# Fitting an antibody Fv to a DUF1801 domain

The site on this DUF1801 domain-containing protein from Telluribacter posed a problem of mixed chemistry. Its helices and loops placed greasy side chains among polar ones, exposed backbone groups and charges of both signs. A binder had to cover that surface without burying polar groups that had no partner.

Target sequence: METTPYEYIEKQNPHVRGILFTMLGVIQTADEGISCRMNWGIPFFYFRGSSWCYLAFVKKWNCVEIGFTRGHLLPNNSGILLDRGRNTVRSIAFSSLQDFYSREEAVREVIQEALLLDISDTNYRPQIPR

Starting Fv: VH: QVQLQESGAELVRPGASVKLSCKASGYTYVGLYINWVKQRPGQGLEWIGNIDLGDGETNYNQKFKDKATLTVDKSSNTAYIQLSSPTSEDSAVYYCTRRLLSLMYWGQGTTLTVSA VL: DIQLTQSPALMSASPGEKVTMTCSASSSNAFIYWYQQKPRSSPKPWIYLASKLRSGVPARFSGSGSGTSYSLTISSMEAEDAATYYCQQVFKLPYTFGGGTKLELK

Co-folded model of the target and the binder:
Amino acid sequence: METTPYEYIEKQNPHVRGILFTMLGVIQTADEGISCRMNWGIPFFYFRGSSWCYLAFVKKWNCVEIGFTRGHLLPNNSGILLDRGRNTVRSIAFSSLQDFYSREEAVREVIQEALLLDISDTNYRPQIPR
Amino acid sequence: QVQLQESGAELVRPGASVKLSCKASGYTYVGLYINWVKQRPGQGLEWIGNIDLGDGETNYNQKFKDKATLTVDKSSNTAYIQLSSPTSEDSAVYYCTRRLLSLMYWGQGTTLTVSA
Amino acid sequence: DIQLTQSPALMSASPGEKVTMTCSASSSNAFIYWYQQKPRSSPKPWIYLASKLRSGVPARFSGSGSGTSYSLTISSMEAEDAATYYCQQVFKLPYTFGGGTKLELK
């Protein structure tokens, strides 16, 4: 019997559950083509057949993280992506819901950039203003 | 700026096939679904289904599977809903909607009247 | 399918009153959106992800809830708030709407 993303979240302390549930909603609703399933014991998110981020409570740092699997390719314009000594993964860390609310637009920008990394142009023409 | 432009109001006879359109504009982002929602006069909202503008993948509400056919024209970023064998029960406002970065966007709606 | 039940179906409030309406889901973890609709107008996105106000929505509105129980609150009723309010879940296909709460000015 496999643990579901919701079961993973429900196992956490109440404070952490609130952050995880909010981030699940932010990620899942970013695009209707996103799916979520467990991989490596944590929620992973898929877009166009490939994983692009994951959501976890990270005991070492005592925070919730959204980890971007190709985070090294993201521009990090707002500076909220942490490398934590990793080659390719970059993450955004949250110790509270206030950490998200205060940075909400930056978080959405990173998510948008991450989704653009997984887009193939073979079946769709982008709308480019200039 | 995301915009959804729907086709104009339609008056059709029972049984005459009808096709409504929804043109998406104002974004640099691909692989997005367009949803269709029905609202009969004085009634609530029903989700009909959606279609991906990029690859044409569809999901239908089972209630509408035999009534509605969703298609796309990739070159114009336009989604279509075709209603087969319309009856007076199909008289409604039809909305197209899109979700982008957790935000919902709605077209203005297309009123379909099926004359009795 | 996830069923959404809105309560009450019809309510009235005088200017200045606090208004609370509910949206109950048949299973937990629905991602809830709220819409305001006035006669002869399309539904307007109002609240997203249960609690976040859409741009241009007055601060007297708030949304709350989790799991199967969600609410929309108006801290102090104003005449322009008279409308029908719908909730929608976008967690699982088929997406579903609540039946609506019609809010009238008393």

Nothing here was measured: the structures were predicted, and each outcome came from comparing the modelled interfaces.

Binder residues carry the prefix H: (heavy chain) or L: (light chain), and unprefixed residues belong to the target. Numbering is sequential along each chain, with no antibody scheme. Each design was made from and compared with the template, meaning the best design up to that point.

## H:Tyr27 to Gln

Predicted affinity fell when H:Tyr27 in CDR-H1 became Gln. Neither side chain held a steady target contact, yet the pose shifted. H:Tyr29 found Asp31 and Phe47, while H:Asn50 lost its hydrogen bond to Glu32 and L:Phe31 left Gln28 and Thr29. The ring may have supported the loop's shape from within. The starting design remained the template.

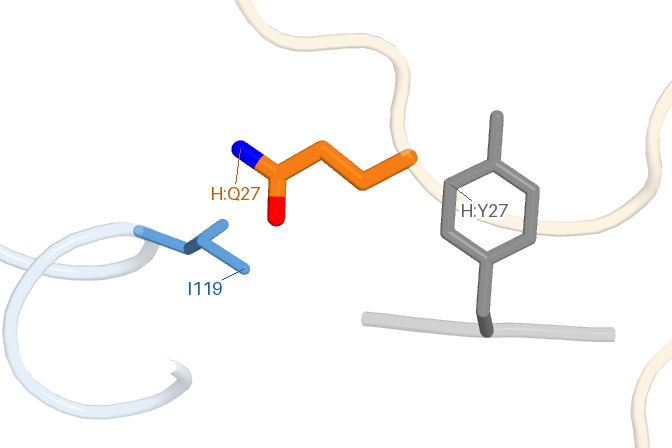
H:Tyr27 to Gln near Ile119, with the old binder laid onto the new pose; in the close-ups, old side chains are gray, new ones orange and target residues blue. In every panel, a dashed line is a polar contact in that particular model; the text goes by what most predictions agree on, which may be fewer bonds.

## H:Asp52 to Tyr and L:Phe31 to Ile

Changing H:Asp52 to Tyr and L:Phe31 to Ile raised predicted affinity. In CDR-H2, the aspartate had made no steady contact, whereas the tyrosine lay against Arg48, a sensible pairing of an aromatic ring with a flat, positive group. Arg48 also gained a hydrogen bond from H:Tyr33 and a salt bridge with H:Asp55.

In CDR-L1, the smaller isoleucine kept Gln28 and Thr29 but gave up Leu24 and Gly25. The new contacts around Arg48 offered a plausible explanation, though neither mutation was tested alone. Both entered the template.

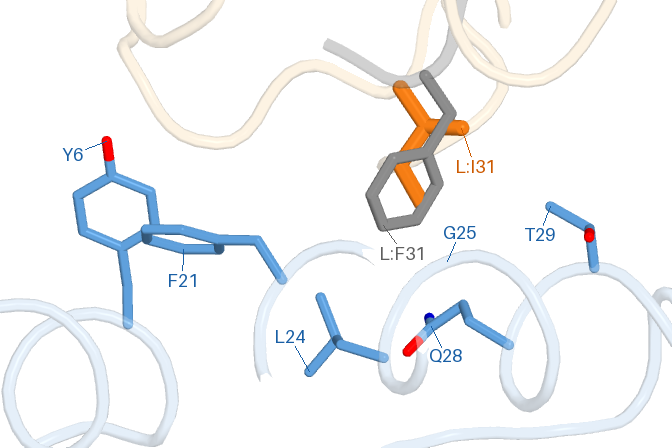
L:Phe31 to Ile, with Tyr6, Phe21, Leu24, Gly25, Gln28 and Thr29.

## L:Phe91 to Leu

With Leu replacing L:Phe91 in CDR-L3, predicted affinity rose. Both side chains rested against Gln28, so the contacts did not explain the gain. A smaller, more flexible hydrophobic group may simply have fitted better against the helix. The leucine was carried forward.

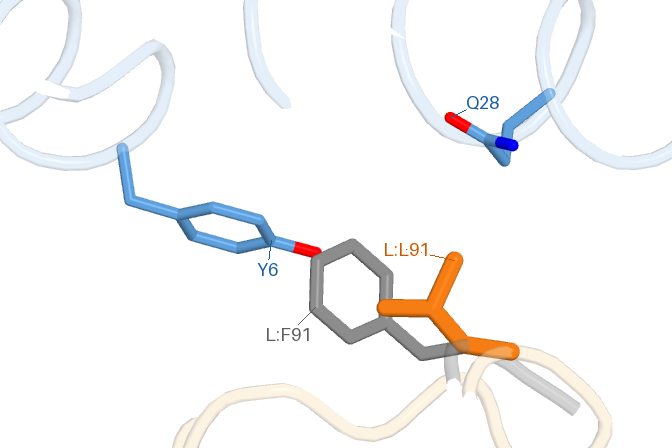
L:Phe91 to Leu, shown with Tyr6 and Gln28.

## H:Leu101 to Asn

Mutating H:Leu101 to Asn in CDR-H3 brought a rise in predicted affinity. The leucine had used its backbone to hydrogen bond with Ala30 and Arg108, and had leaned on Gln112. Asparagine preserved all of that and added a side-chain hydrogen bond to Arg108.

An amide of similar size probably suited these polar neighbours better than a hydrocarbon. The gain came despite H:Arg99 losing its bond to the Thr29 backbone and L:Leu49 leaving Val26. This design became the template.

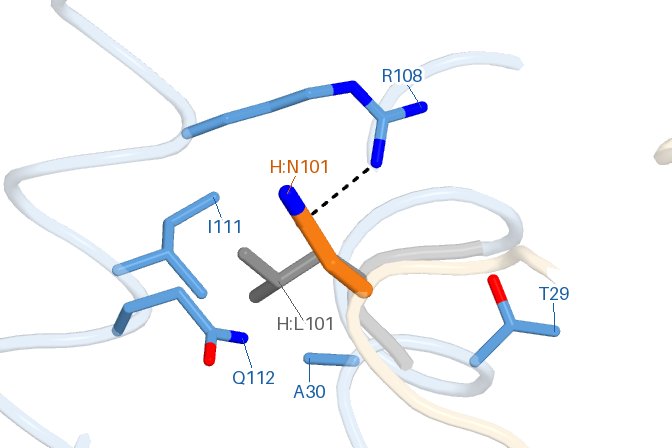
H:Leu101 to Asn among Thr29, Ala30, Arg108, Ile111 and Gln112.

## H:Asp55 to Val

Valine in place of H:Asp55 lowered predicted affinity. The CDR-H2 aspartate had formed a salt bridge with Arg48, which the uncharged valine only grazed. H:Tyr52 also came away from Phe47. New hydrogen bonds from H:Asn50 and H:Arg99 apparently could not make up for the missing charge pair, and the aspartate stayed.

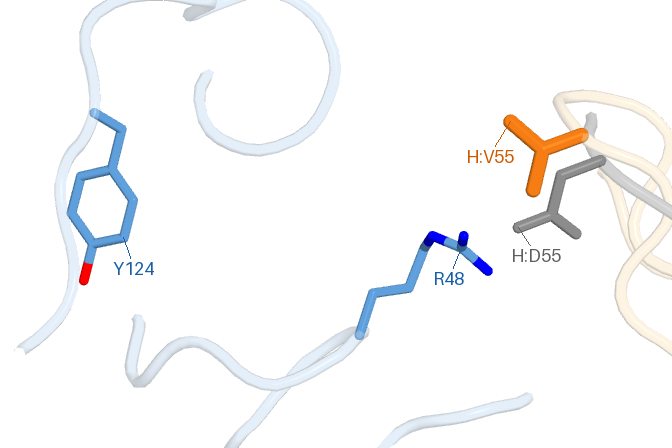
H:Asp55 to Val, with Arg48 and Tyr124.

## L:Val90 to Asn

Predicted affinity dropped on changing L:Val90 to Asn. This CDR-L3 valine had only brushed Thr29, and asparagine made no steady contact. H:Val30 also lost Asp31, but these small changes explained little. Perhaps the valine helped pack its own loop, where an amide would have been poorly satisfied. The mutation was discarded.

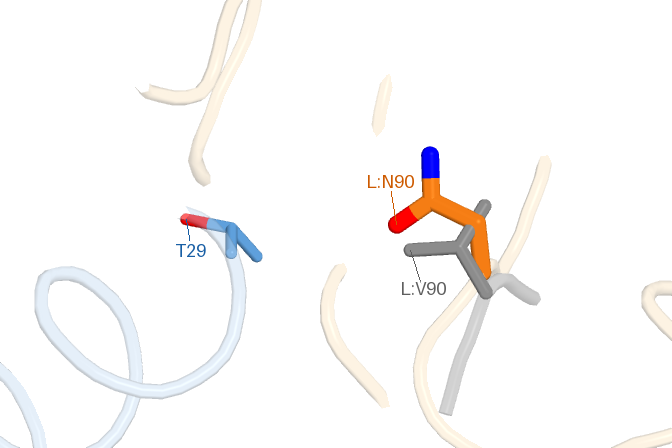
L:Val90 to Asn, shown with Thr29.

## H:Tyr33 to Lys and H:Asn50 to Arg

The combination of H:Tyr33 to Lys and H:Asn50 to Arg sent predicted affinity sharply down. The CDR-H1 tyrosine had covered Glu32 and Gly33 and hydrogen bonded to Arg48, whereas lysine retained only Glu32. In CDR-H2, arginine reached Glu32 and bonded to its backbone, where asparagine had made only glancing contact.

Neither new positive charge formed a salt bridge with that glutamate, and H:Tyr52 lost both Phe47 and Arg48. Adding cations near Arg48 may have disrupted this corner, though the cost could not be divided between the mutations. Neither was kept.

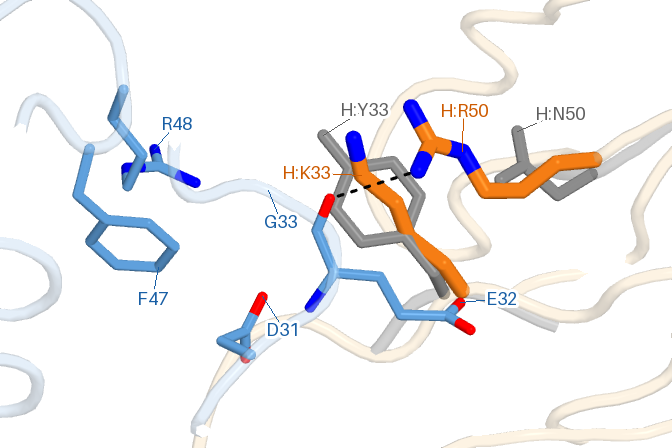
H:Tyr33 to Lys and H:Asn50 to Arg, with Asp31, Glu32, Gly33, Phe47 and Arg48.

## L:Tyr33 to Ser

Replacing L:Tyr33 in CDR-L1 with Ser caused a large fall in predicted affinity. The tyrosine had scarcely met Thr29, and serine had no steady contact. The effects spread to CDR-H3, where H:Arg99 lost its backbone bond to Glu32 and H:Asn101 lost its backbone pairing with Ala30. This suggested that the ring braced the neighbouring heavy-chain loop. The template kept its tyrosine.

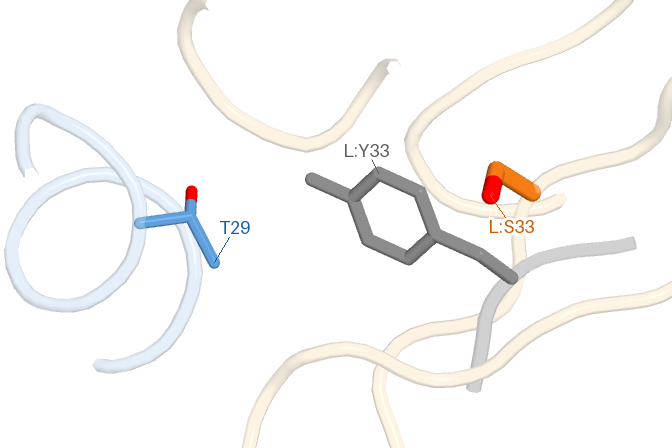
L:Tyr33 to Ser, with Thr29 drawn.

## H:Val30 to Trp and H:Tyr33 to Asn

Predicted affinity fell steeply when H:Val30 became Trp and H:Tyr33 became Asn, both in CDR-H1. Valine had nestled against Asp31, Leu115 and Leu116. Tryptophan kept Leu116 and reached Ile119 but left the others. The short asparagine retained Glu32 without reaching Gly33 or Arg48.

The H:Gly31 backbone bond to Asp31 and the H:Glu57 salt bridge to Arg48 also disappeared. Excess bulk at one position, too little at the other, or both could have unseated the loop. The pair was dropped.

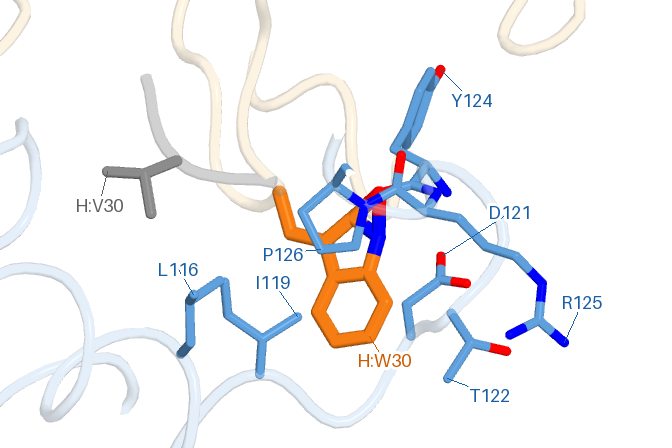
H:Val30 to Trp, with Leu116, Ile119, Asp121, Thr122, Tyr124, Arg125 and Pro126.

## H:Asp55 to Pro

Proline at H:Asp55 reduced predicted affinity. The salt bridge to Arg48 vanished with no steady contact in its place, and H:Tyr33 lost its hydrogen bond to the same arginine. Proline may have constrained the loop, but the similar result with valine pointed to the missing carboxylate as the shared cause. The template was unchanged.

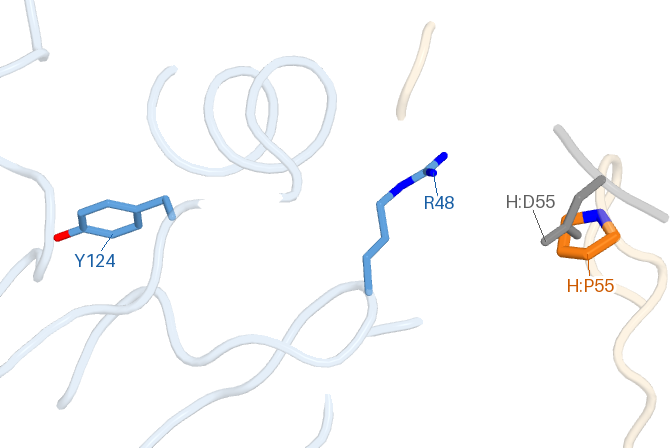
H:Asp55 to Pro, shown with Arg48 and Tyr124.

## H:Tyr33 to Arg

Changing H:Tyr33 to Arg on its own made predicted affinity fall. Arginine still touched Glu32, but the Gly33 contact and the hydrogen bond to Arg48 were gone, as was the H:Glu57 salt bridge.

Lysine, asparagine and arginine had all kept Glu32 while losing the tyrosine's other partners. Charge repulsion could not explain the neutral asparagine, so the likelier common thread was the loss of a flat ring with a well-placed hydroxyl. Tyrosine was retained.

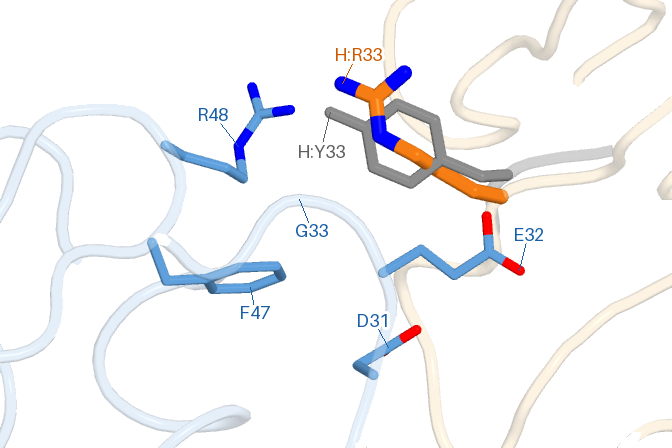
H:Tyr33 to Arg among Asp31, Glu32, Gly33, Phe47 and Arg48.

## L:Asn29 to Tyr

Swapping L:Asn29 for Tyr in CDR-L1 left predicted affinity about level. Asparagine had both touched and hydrogen bonded to Tyr6, while tyrosine kept only the packing. Its larger surface may have offset the lost bond. H:Val30 lost Asp31 here too, so that recurring change did not by itself signal weaker predicted binding. The mutation was not adopted.

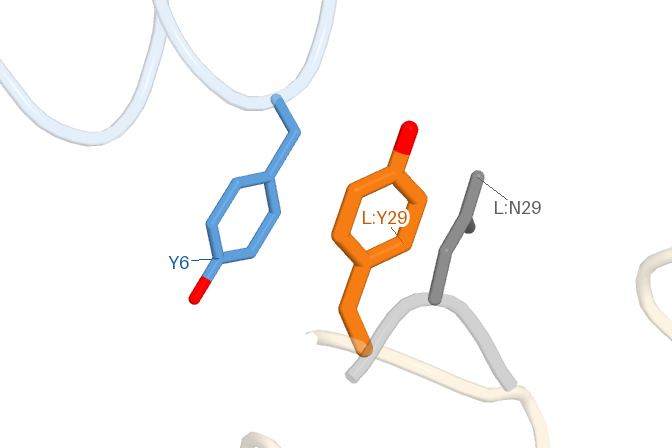
L:Asn29 to Tyr beside Tyr6.

## L:Ile31 to Leu and L:Lys52 to Leu

Predicted affinity declined with the pair L:Ile31 to Leu and L:Lys52 to Leu. At L:31, contact moved from Thr29 to Gln28. In CDR-L2, the lysine's salt bridge with Glu104 gave way to no steady contact, and elsewhere H:Asn101 lost its side-chain bond to Arg108. The broken charge pair was a reasonable suspect, but the altered branching at L:31 could also have mattered. Both mutations were set aside.

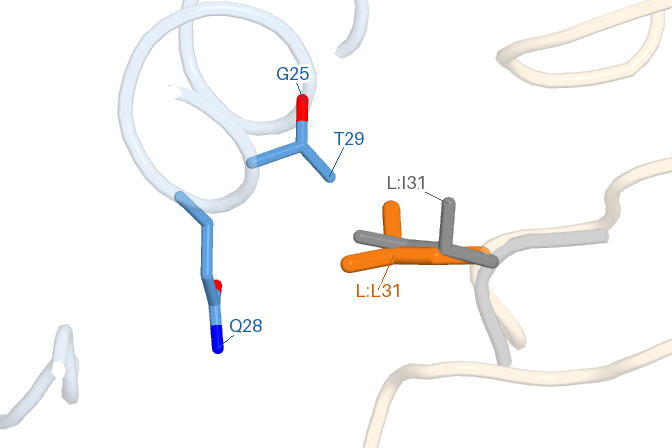
L:Ile31 to Leu, with Gly25, Gln28 and Thr29.

## L:Tyr33 to Leu

Leucine at L:Tyr33 lowered predicted affinity. The faint contact with Thr29 disappeared, and L:Tyr95 lost its hydrogen bond to Glu32. The fall was smaller than with serine, and the CDR-H3 backbone bonds survived. That fitted a supporting role in which leucine replaced some of the ring's bulk and serine almost none. Tyrosine again stayed.

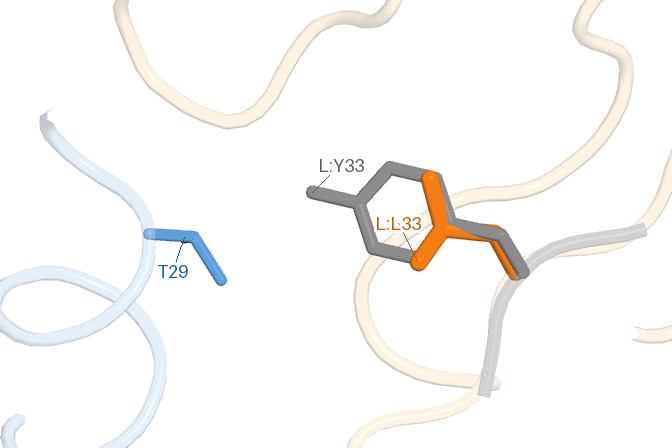
L:Tyr33 to Leu, shown with Thr29.

## H:Tyr52 to Arg

When H:Tyr52 became Arg, predicted affinity went down. The ring had lain against Phe47 and Arg48, whereas arginine held no steady contact. The pose shifted, with H:Tyr29 leaving Leu116 and H:Gly31 losing its bond to Asp31. Like the original aspartate, arginine lacked an aromatic ring for this patch, and it may also have been repelled by Arg48. It was not carried forward.

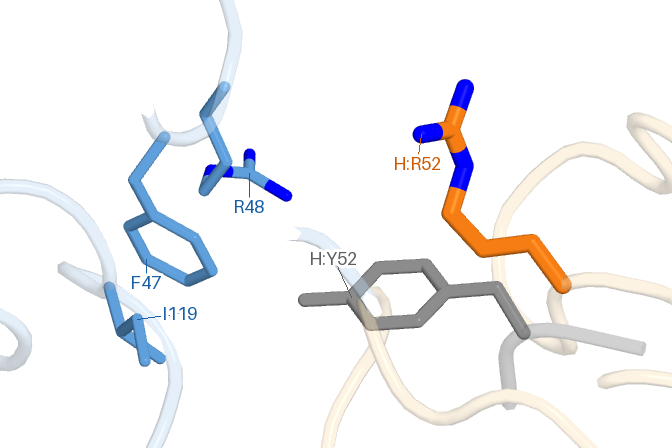
H:Tyr52 to Arg, with Phe47, Arg48 and Ile119.

## H:Gly56 to Ser

Mutating H:Gly56 to Ser in CDR-H2 made no clear difference to predicted affinity. Neither residue steadily touched the target, and added packing by H:Tyr33 on Arg48 and H:Asn101 on Arg108 brought no evident benefit. The loop seemed to tolerate a small side chain here, but the template kept glycine.

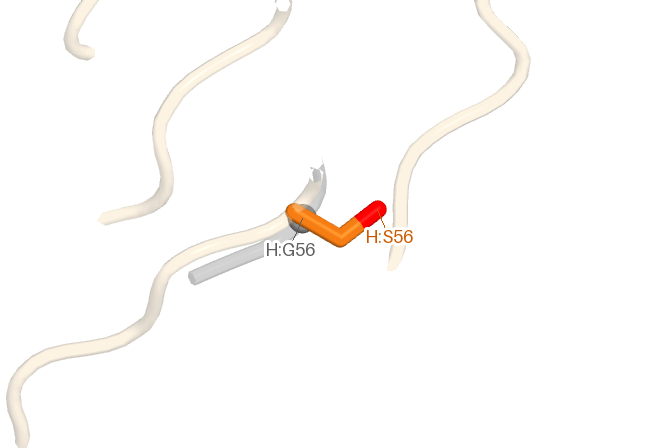
H:Gly56 to Ser, with no target residue close enough to be drawn.

## H:Glu57 to Gln and L:Lys52 to Ile

Together, H:Glu57 to Gln and L:Lys52 to Ile produced a large drop in predicted affinity. The CDR-H2 glutamate had formed a salt bridge with Arg48, while its neutral counterpart made no steady contact. Isoleucine traded the lysine's salt bridge with Glu104 for glancing contacts with Phe100, Glu104 and Arg108. H:Tyr33 also lost its bond to Arg48.

Removing charge pairs in separate parts of the interface probably drove the fall, although their individual costs remained unknown. Neither mutation was retained.

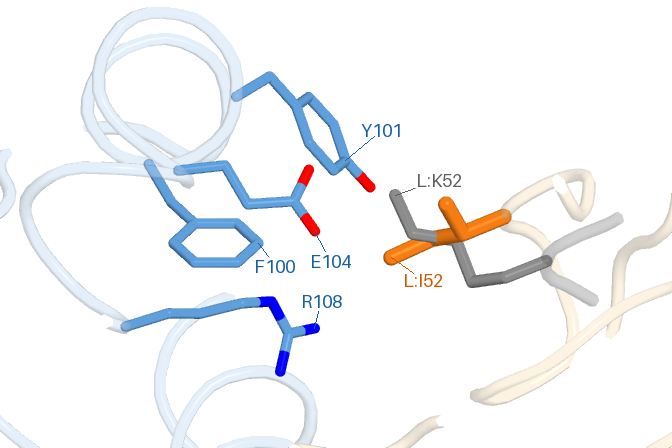
L:Lys52 to Ile, with Phe100, Tyr101, Glu104 and Arg108.

## The best design

The best design carried H:Asp52 to Tyr, L:Phe31 to Ile, L:Phe91 to Leu and H:Leu101 to Asn. Its predicted affinity was far above that of the start, and its interface was modelled with confidence.

Final Fv: VH: QVQLQESGAELVRPGASVKLSCKASGYTYVGLYINWVKQRPGQGLEWIGNIYLGDGETNYNQKFKDKATLTVDKSSNTAYIQLSSPTSEDSAVYYCTRRLNSLMYWGQGTTLTVSA VL: DIQLTQSPALMSASPGEKVTMTCSASSSNAIIYWYQQKPRSSPKPWIYLASKLRSGVPARFSGSGSGTSYSLTISSMEAEDAATYYCQQVLKLPYTFGGGTKLELK

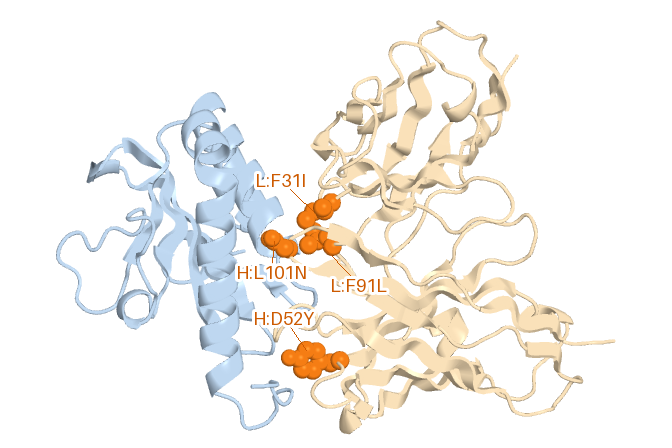
The whole final complex, with the target pale blue, the binder pale orange and side chains that differ from the start as orange spheres.

## What this target wants from a binder

The predictions favored surrounding Arg48 with aromatic and acidic side chains: tyrosines at H:33 and H:52, aspartate at H:55 and probably glutamate at H:57. Lysine at L:52 appeared to suit Glu104, although it, like H:Glu57, was only changed in paired mutations.

Near Arg108, they favored a small amide at H:101, with H:Arg99 and H:Ser102 helping to grip the stretch from Thr29 to Glu32. Medium-sized aliphatic residues covered Gln28 and Thr29, with leucine favored at L:91 and isoleucine plausible at L:31. H:Tyr29 and H:Val30 covered the hydrophobic patch around Leu116.

The predictions argued against removing the charge pairs, putting cations at H:33 or H:52, and treating residues with little target contact as free to change. H:Tyr27, L:Val90 and especially L:Tyr33 were best left in place, probably because they supported the binding loops.